# Nanobody substitutions against coiled-coil domain-containing protein 22

The target was coiled-coil domain-containing protein 22 from Cellvibrionales, possibly a single domain of it.

Target sequence: MGKREAYIEKAQAKIDEQAAKIDGLKARLKGEVADKKIETHEQIDKLESKLKTAKGKLAEVADAAEDNWEKLAGKFDDLADDLGAAVKKFFR

Starting nanobody, numbered sequentially: QVQLVESGGGLVQAGGSLRLSCAASGFTISNSALYWYRQAPGKEREWVAAISASDGSMRYADSVKGRFTISRDNAKNTVYLQMNSLKPEDTAVYYCNVYDLSDPVRVKNYWGQGTQVTVSA

The two are predicted to dock like this:
Amino acid sequence: MGKREAYIEKAQAKIDEQAAKIDGLKARLKGEVADKKIETHEQIDKLESKLKTAKGKLAEVADAAEDNWEKLAGKFDDLADDLGAAVKKFFR
Amino acid sequence: QVQLVESGGGLVQAGGSLRLSCAASGFTISNSALYWYRQAPGKEREWVAAISASDGSMRYADSVKGRFTISRDNAKNTVYLQMNSLKPEDTAVYYCNVYDLSDPVRVKNYWGQGTQVTVSA
């Protein structure tokens, strides 16, 4: 298994974990009152945007030239950390 | 079931040409990063050529620039490697590698079984 391939596998697992947590948050909110739902939907939309941005960066890592993918991987790490921190706030 | 099947390898004299094909099934290559790798006996697998999923740009290893051309036919779901001006050092098993980027949640990586290219002096 090549270095890029191994990195993408680990990175994809991180994305899958956060996506599952976001799905759990959406399920939890089904029973809430309308006013609370509106504010919380905006916060969930922000998490989904961060997830989409991180997935897009991982796609760029997969699509990158051989001498450039590690630089993009570093940018993915930053986005994944930011996403993880944002999601964690909902589970404290 | 996802599958990548390479074909078109064989024995050719130095200076000759071959065209490799990689037929994909179980997914479409239209939104995929497309790669050719090769592995010579006793050596590590090395990158040869790519087509970018995002802009369709084509990239080549320095050792094959000007001699090899990667292309695709989305209607046939197939990737090609046209190899011209072949040299004995091009002797290797050639592998098709695809990252399917169509799923917004998951990057999926696939490899073919390889096809042997042998270039005689």
């Amino acid at each position: 298994m090549g270095k890029r391939e191994a990195y993408i596998e680990k990175a994809q697992a991180k994305i899958d974990e956060q996506a599952a947590k976001i799905d759990g948050l959406k399920a939890r909110l089904k029973g809430e009152v309308a006013d609370k739902k509106i504010e919380t939907h905006e916060q969930i939309d922000k998490l989904e945007s961060k997830l989409k941005t991180a997935k897009g960066k991982l796609a760029e890592v997969a699509d990158a030239a051989e001498d450039n993918w590690e630089k993009l991987a570093g940018k993915f790490d930053d986005l994944a950390d930011d996403l993880g921190a944002a999601v964690k706030k909902f589970f404290r | 079931q996802v599958q990548l099947v390479e074909s078109g390898g064989g024995l050719v004299q130095a200076g000759g040409s071959l065209r490799l094909s990689c037929a994909a099934s179980g997914f479409t290559i239209s939104n995929s990063a497309l790669y050719w790798y090769r592995q010579a006996p006793g050596k590590e697998r090395e990158w040869v050529a790519a087509i970018s999923a995002s802009d369709g740009s084509m990239r080549y290893a320095d050792s094959v620039k000007g001699r090899f051309t990667i292309s695709r036919d989305n209607a046939k779901n197939t990737v090609y490697l046209q190899m011209n001006s072949l040299k004995p050092e091009d002797t290797a098993v050639y592998y098709c590698n695809v990252y399917d980027l169509s799923d917004p949640v998951r990057v999926k990586n696939y490899w073919g079984q390889g096809t042997q290219v042998t270039v005689s002096a």

Every structure and binding outcome below was computed rather than measured.

## Y99F

With Y99F in the sequence, predicted affinity was much lower than for the starting design. Y99, in the binder's CDR3, had rested against target I8 and A62, and the mutant could not be placed reliably on the target. Phenylalanine keeps the ring and lacks only the hydroxyl, which had no evident hydrogen-bond partner on the target, so the contacts did not explain the loss.

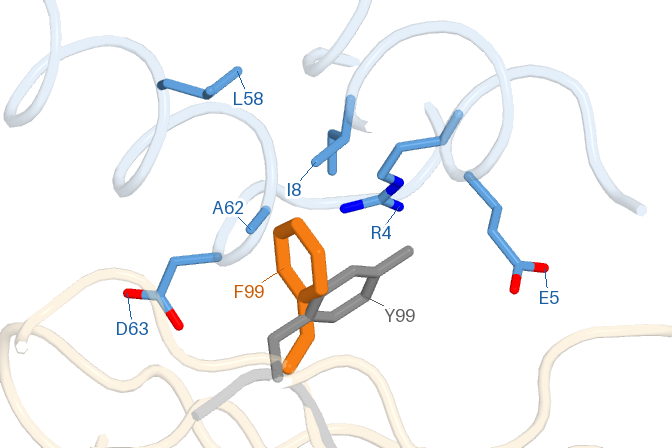
Y99F laid onto the earlier pose near target I8 and A62, with the old side chain gray, the new one orange and target residues blue. Here and below, any dashes link polar atoms that lie close in one sampled model; the text counts only contacts that most of the models share.

## L101D and D103G

When the binder took on L101D and D103G, its modelled engagement was severely impaired. In CDR3, L101 had lain against target A59, and the backbone of D103 had hydrogen-bonded to target K55. No dependable binding geometry remained. A charge beside alanine's methyl group could be costly, and glycine could loosen the loop, but their effects were not separated.

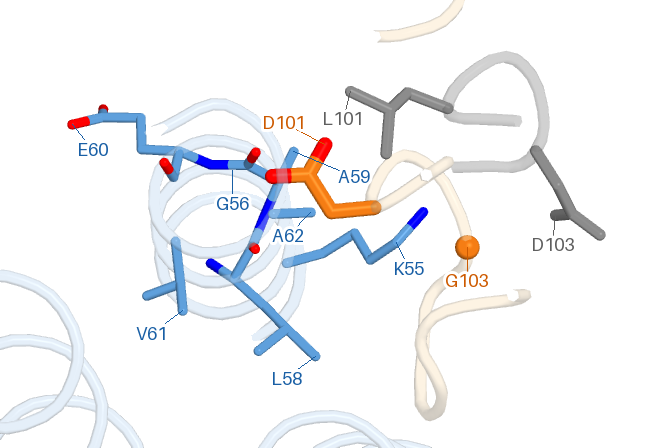
L101D and D103G laid onto the earlier pose near target K55 and A59.

## L101W

In the computations, L101W was predicted to weaken binding greatly. Leucine's contact with target A59 gave way to a complex whose arrangement was uncertain. Tryptophan is also hydrophobic, so this suggested that the position depended on size and shape as well as nonpolar character.

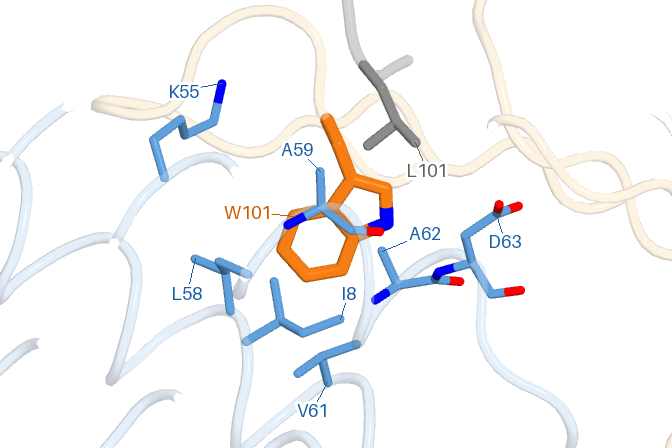
L101W laid onto the earlier pose near target K55, A59 and A62.

## P104Q

Once P104Q was in place, predicted affinity was much higher. The CDR3 proline had only grazed target K55, and glutamine lightly touched target K52 as well. Nearby, the backbone of binder L101 gained a hydrogen bond to target K55. Proline restricts backbone geometry, so its removal may have let the loop settle against the helix. This mutant became the best design so far.

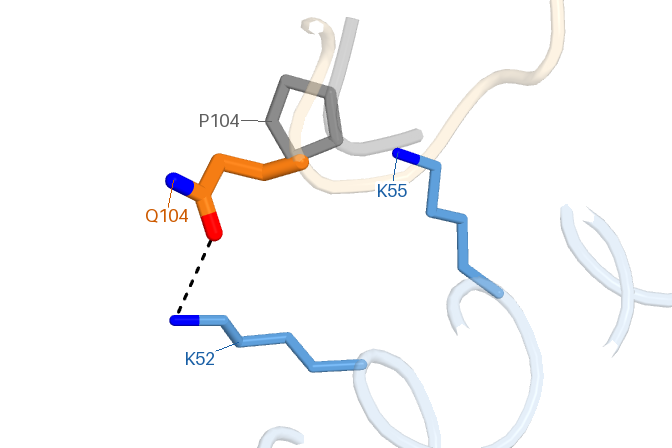
P104Q beside target K52 and K55.

## R59T and S102R

With R59T and S102R added to the P104Q design, modelled engagement was badly impaired. R59, in CDR2, had hydrogen-bonded to the backbone of target A64 and leaned on target A65, whereas S102 in CDR3 had no consistent partner. The mutant had no trustworthy placement. Threonine lacks arginine's reach, and a new positive charge might suit the lysine-rich helix poorly, but either substitution could have been responsible.

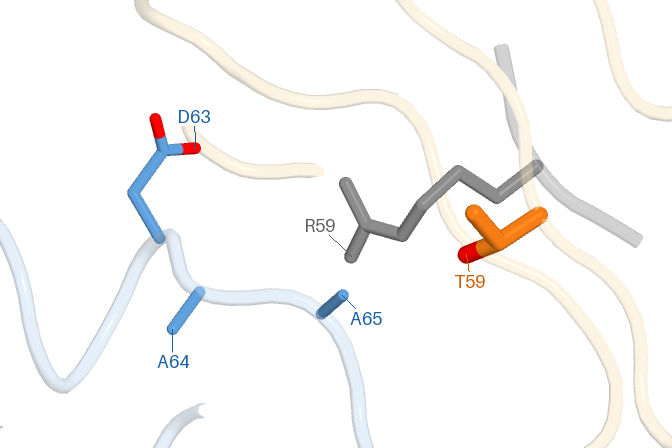
R59T near target D63, A64 and A65.

## L101V and R106K

The pair L101V and R106K was predicted to weaken binding sharply. Binder L101 had contacted target K55 and A59, while R106, also in CDR3, had lain along target Q12 and formed a salt bridge with target D16. The model could no longer position the binder with confidence. Both substitutions look conservative, yet valine is shorter than leucine and lysine lacks arginine's broad guanidinium group. Neither was tried alone.

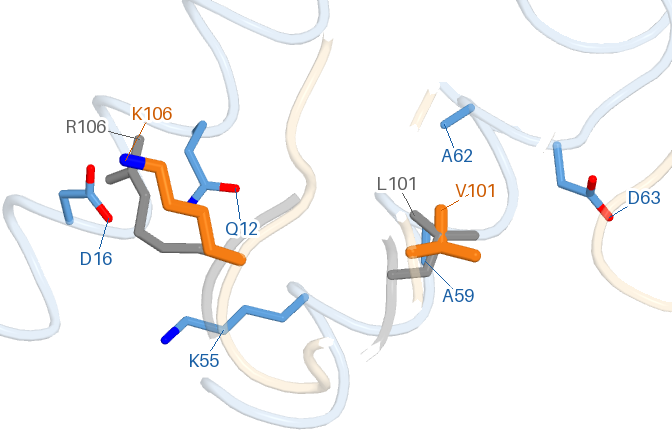
R106K and L101V with target Q12, D16, K55 and A59.

## S52R and N109S

Once S52R and N109S were present, predicted affinity was far lower. In CDR2, arginine replaced serine's hydrogen bond to target D63 with a salt bridge and a bond to that residue's backbone. In CDR3, S109 kept asparagine's hydrogen bond to target E5.

Elsewhere, binder L101 gained contact with target D63, but binder R59 lost its bond to target A64, and the backbones of binder L101 and D103 let go of target K55. The new salt bridge may have come at the price of a shifted interface.

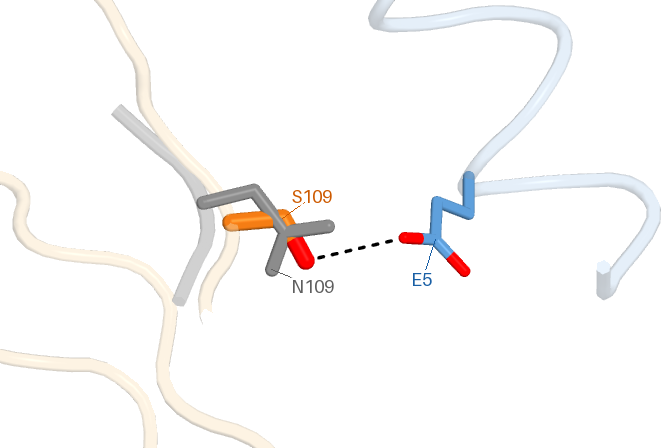
N109S beside target E5.

## Y35H and V105F

When the binder took on Y35H and V105F, its modelled engagement was enhanced. In CDR1, histidine kept tyrosine's hydrogen bond to the backbone of target A62 but lost the one to target R4. In CDR3, phenylalanine preserved valine's backbone bond to target Q12 and its contact with target L51, and also reached target K52. An aromatic ring can cover both a leucine and the hydrocarbon stem of a lysine.

Binder framework residue W47 gained contact with target A65, while binder R59 lost its bond to target A64. The credit could not be divided from this mutant alone. Both substitutions joined P104Q in the best design so far.

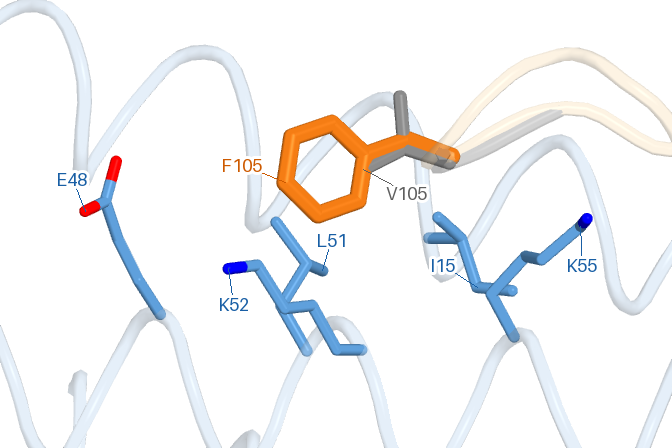
V105F among target I15, L51, K52 and K55.

## S52G and F105Y

Together, S52G and F105Y were predicted to weaken binding. Glycine, having no hydroxyl, gave up serine's hydrogen bond to target D63 and only brushed it. Y105 retained phenylalanine's contacts with target Q12, L51 and K52. The missing bond was the visible change, although a cost from tyrosine's hydroxyl could not be excluded.

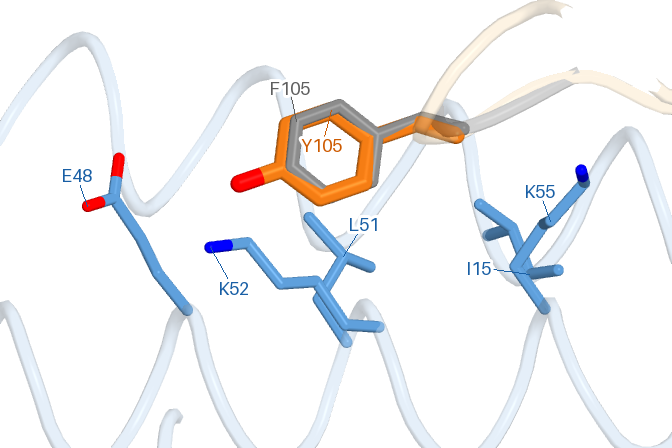
F105Y near target E48, L51 and K52.

## L101R and F105Y

With L101R and F105Y in the sequence, predicted affinity was much lower. Arginine kept leucine's contacts with target K55 and A59 and added a salt bridge to target D63, while Y105 again matched phenylalanine's contacts. These interactions did not account for the decline. Partly burying a large charged group might have cost more than the bridge returned, though tyrosine's share was unknown.

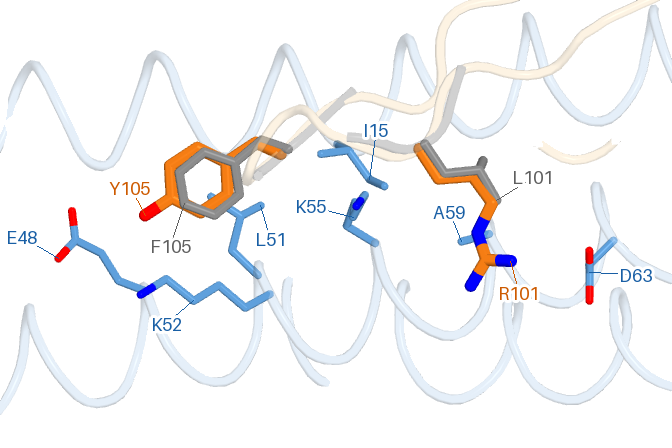
F105Y and L101R with target L51, K52, A59 and D63.

## R106S

When the binder took on R106S, its modelled engagement was impaired. Arginine's salt bridge to target D16 disappeared, along with its close fit against target Q12, and serine merely skimmed target Q12 and K55. Binder W47 also lost contact with target A65. Serine probably lacked the length and charge that this site favored.

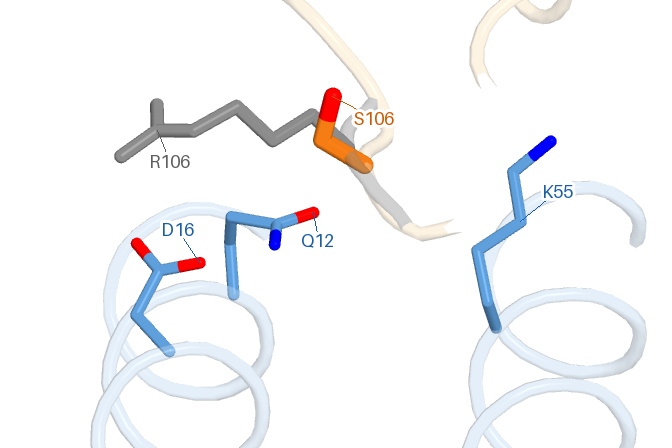
R106S near target Q12, D16 and K55.

## Y99K and F105Y

The combination of Y99K and F105Y was predicted to weaken binding. Lysine kept tyrosine's contacts with target I8 and A62 and formed a salt bridge with target E5. Y105 contacted the same residues as phenylalanine.

Binder framework residue Y37 gained a hydrogen bond to target E5, but binder N109 and W111 lost theirs, and W47 left target A65. The new charge appeared to rearrange the partners of an already satisfied glutamate, although its effect was not isolated.

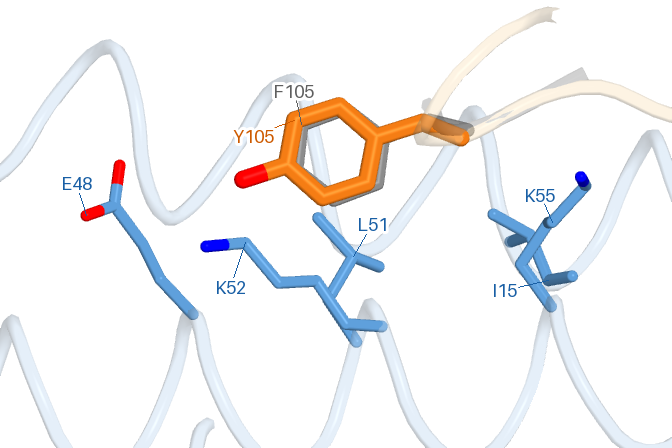
F105Y beside target L51, K52 and K55.

## I51Q

Once I51Q was introduced, predicted affinity was essentially unchanged. At this CDR2 position, isoleucine and glutamine alike made only glancing contact with target D63, which probably explained why a change of polarity mattered so little. The substitution was not carried forward.

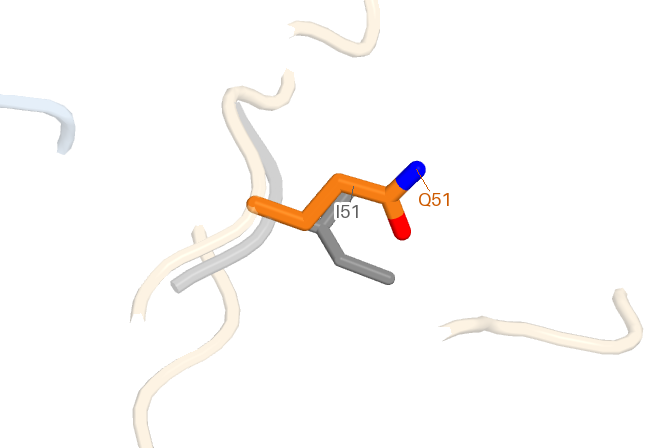
I51Q, with no target residue close enough to be drawn.

## H35Y and R106S

With H35Y and R106S, the binder's modelled engagement was severely impaired. Tyrosine regained the hydrogen bond to target R4 and kept the one to the backbone of target A62. S106 again lost the salt bridge to target D16, and binder W47 came away from target A65 and E66.

R106S alone had done less harm, which suggested that histidine suited position 35 better, at least in this background. The smaller ring may have let the framework sit closer to the target loop.

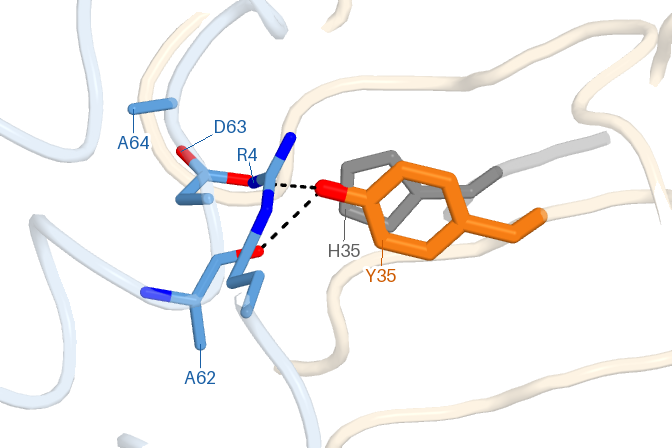
H35Y near target R4, A62 and A64.

## V107I

The substitution V107I was predicted to weaken binding greatly. This CDR3 valine had nestled among target I8, L58 and A59, with its backbone bonded to target Q12. Isoleucine kept most of this but exchanged target A59 for A62.

Although binder N109 gained packing against target E5, the backbone bonds from binder L101 and D103 to target K55 vanished, and binder F105 left target L51. One extra carbon in a snug site may have displaced much of the loop.

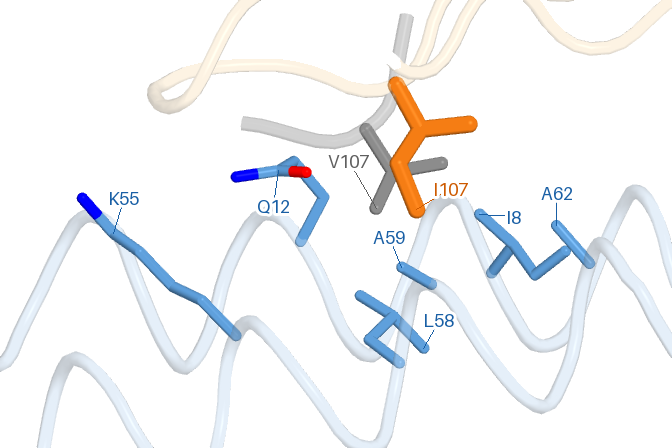
V107I among target I8, L58, A59 and A62.

## R106Y

With R106Y in place, predicted affinity was far lower. Tyrosine still lay against target Q12 but could not form a salt bridge with target D16, and binder L101 lost its backbone bond to target K55. Bulk apparently could not stand in for arginine's charge and geometry.

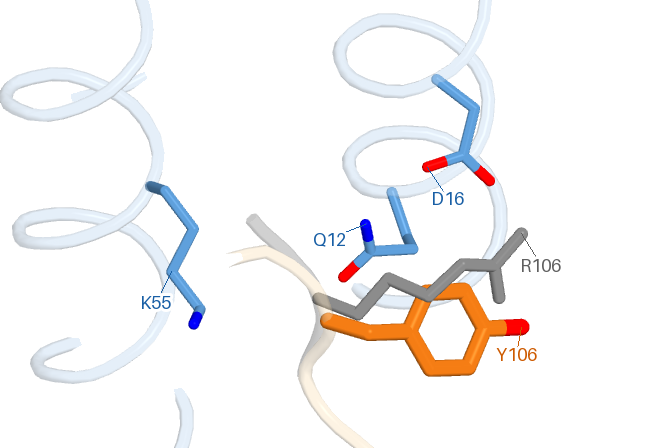
R106Y near target Q12, D16 and K55.

## Y99F and F105I

When the binder took on Y99F and F105I, its modelled engagement was impaired. F99 preserved tyrosine's contacts with target I8 and A62. I105 kept the backbone bond to target Q12 and the contact with target L51 but no longer reached target K52, and binder W47 lost target A65.

Reduced coverage of the helix was a plausible cause, though Y99F had also fared poorly alone. Because the complex held together here, the hydroxyl at position 99 was evidently not required for the modelled pose in every background.

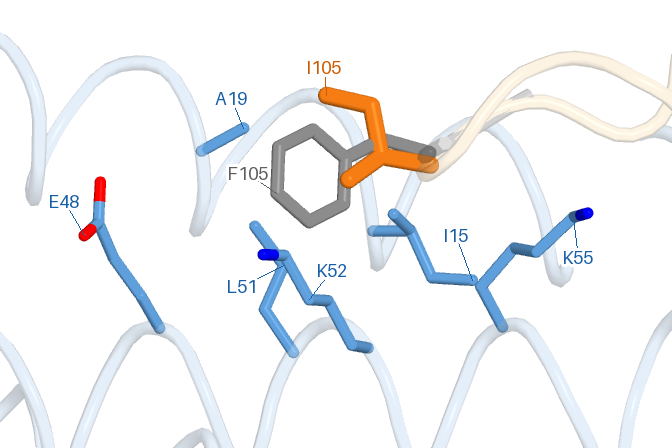
F105I near target I15, L51 and K52.

## The final design

The best design overall carried Y35H, P104Q and V105F. It was predicted to bind much more strongly than the starting nanobody, with a confidently modelled interface.

Final sequence: QVQLVESGGGLVQAGGSLRLSCAASGFTISNSALHWYRQAPGKEREWVAAISASDGSMRYADSVKGRFTISRDNAKNTVYLQMNSLKPEDTAVYYCNVYDLSDQFRVKNYWGQGTQVTVSA

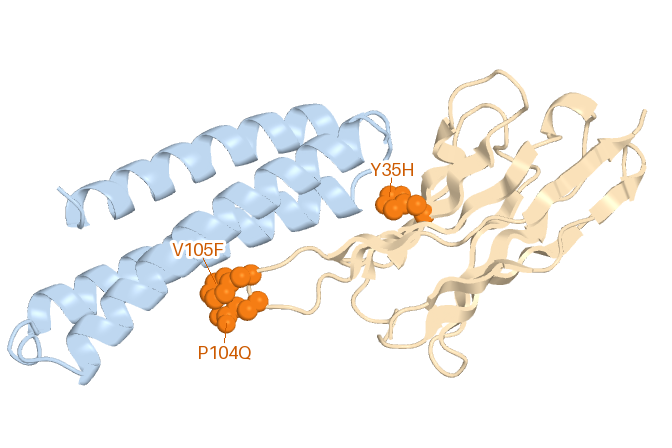
The final complex, with the target pale blue, the binder pale orange and the side chains that differ from the start as orange spheres.

## What this target wants from a binder

The predictions favored a CDR3 fitted closely to the target's helices. Its nonpolar contacts came from tyrosine at 99 against target I8 and A62, leucine at 101 against A59, phenylalanine at 105 over L51 and K52, and valine at 107 among I8, L58 and A59. Glutamine was preferred to proline at 104, probably because it helped the backbone reach target K55, while the backbones of binder 105 and 107 held target Q12.

Around this core, the models favored arginine at 106 for target D16, binder N109 and W111 for target E5, and small hydrogen-bonding serines at 52 and 54 for target D63. Histidine at 35 bonded to the backbone of target A62, and binder W47 and R59 rested on the adjoining target loop.

The predictions argued against added bulk at 101 or 107, against replacing R106, and against losing the backbone bonds to target K55. New salt bridges from binder positions 52, 99 and 101 all appeared in double mutants with weaker predicted binding, so an added charge pair was no assurance of a better fit.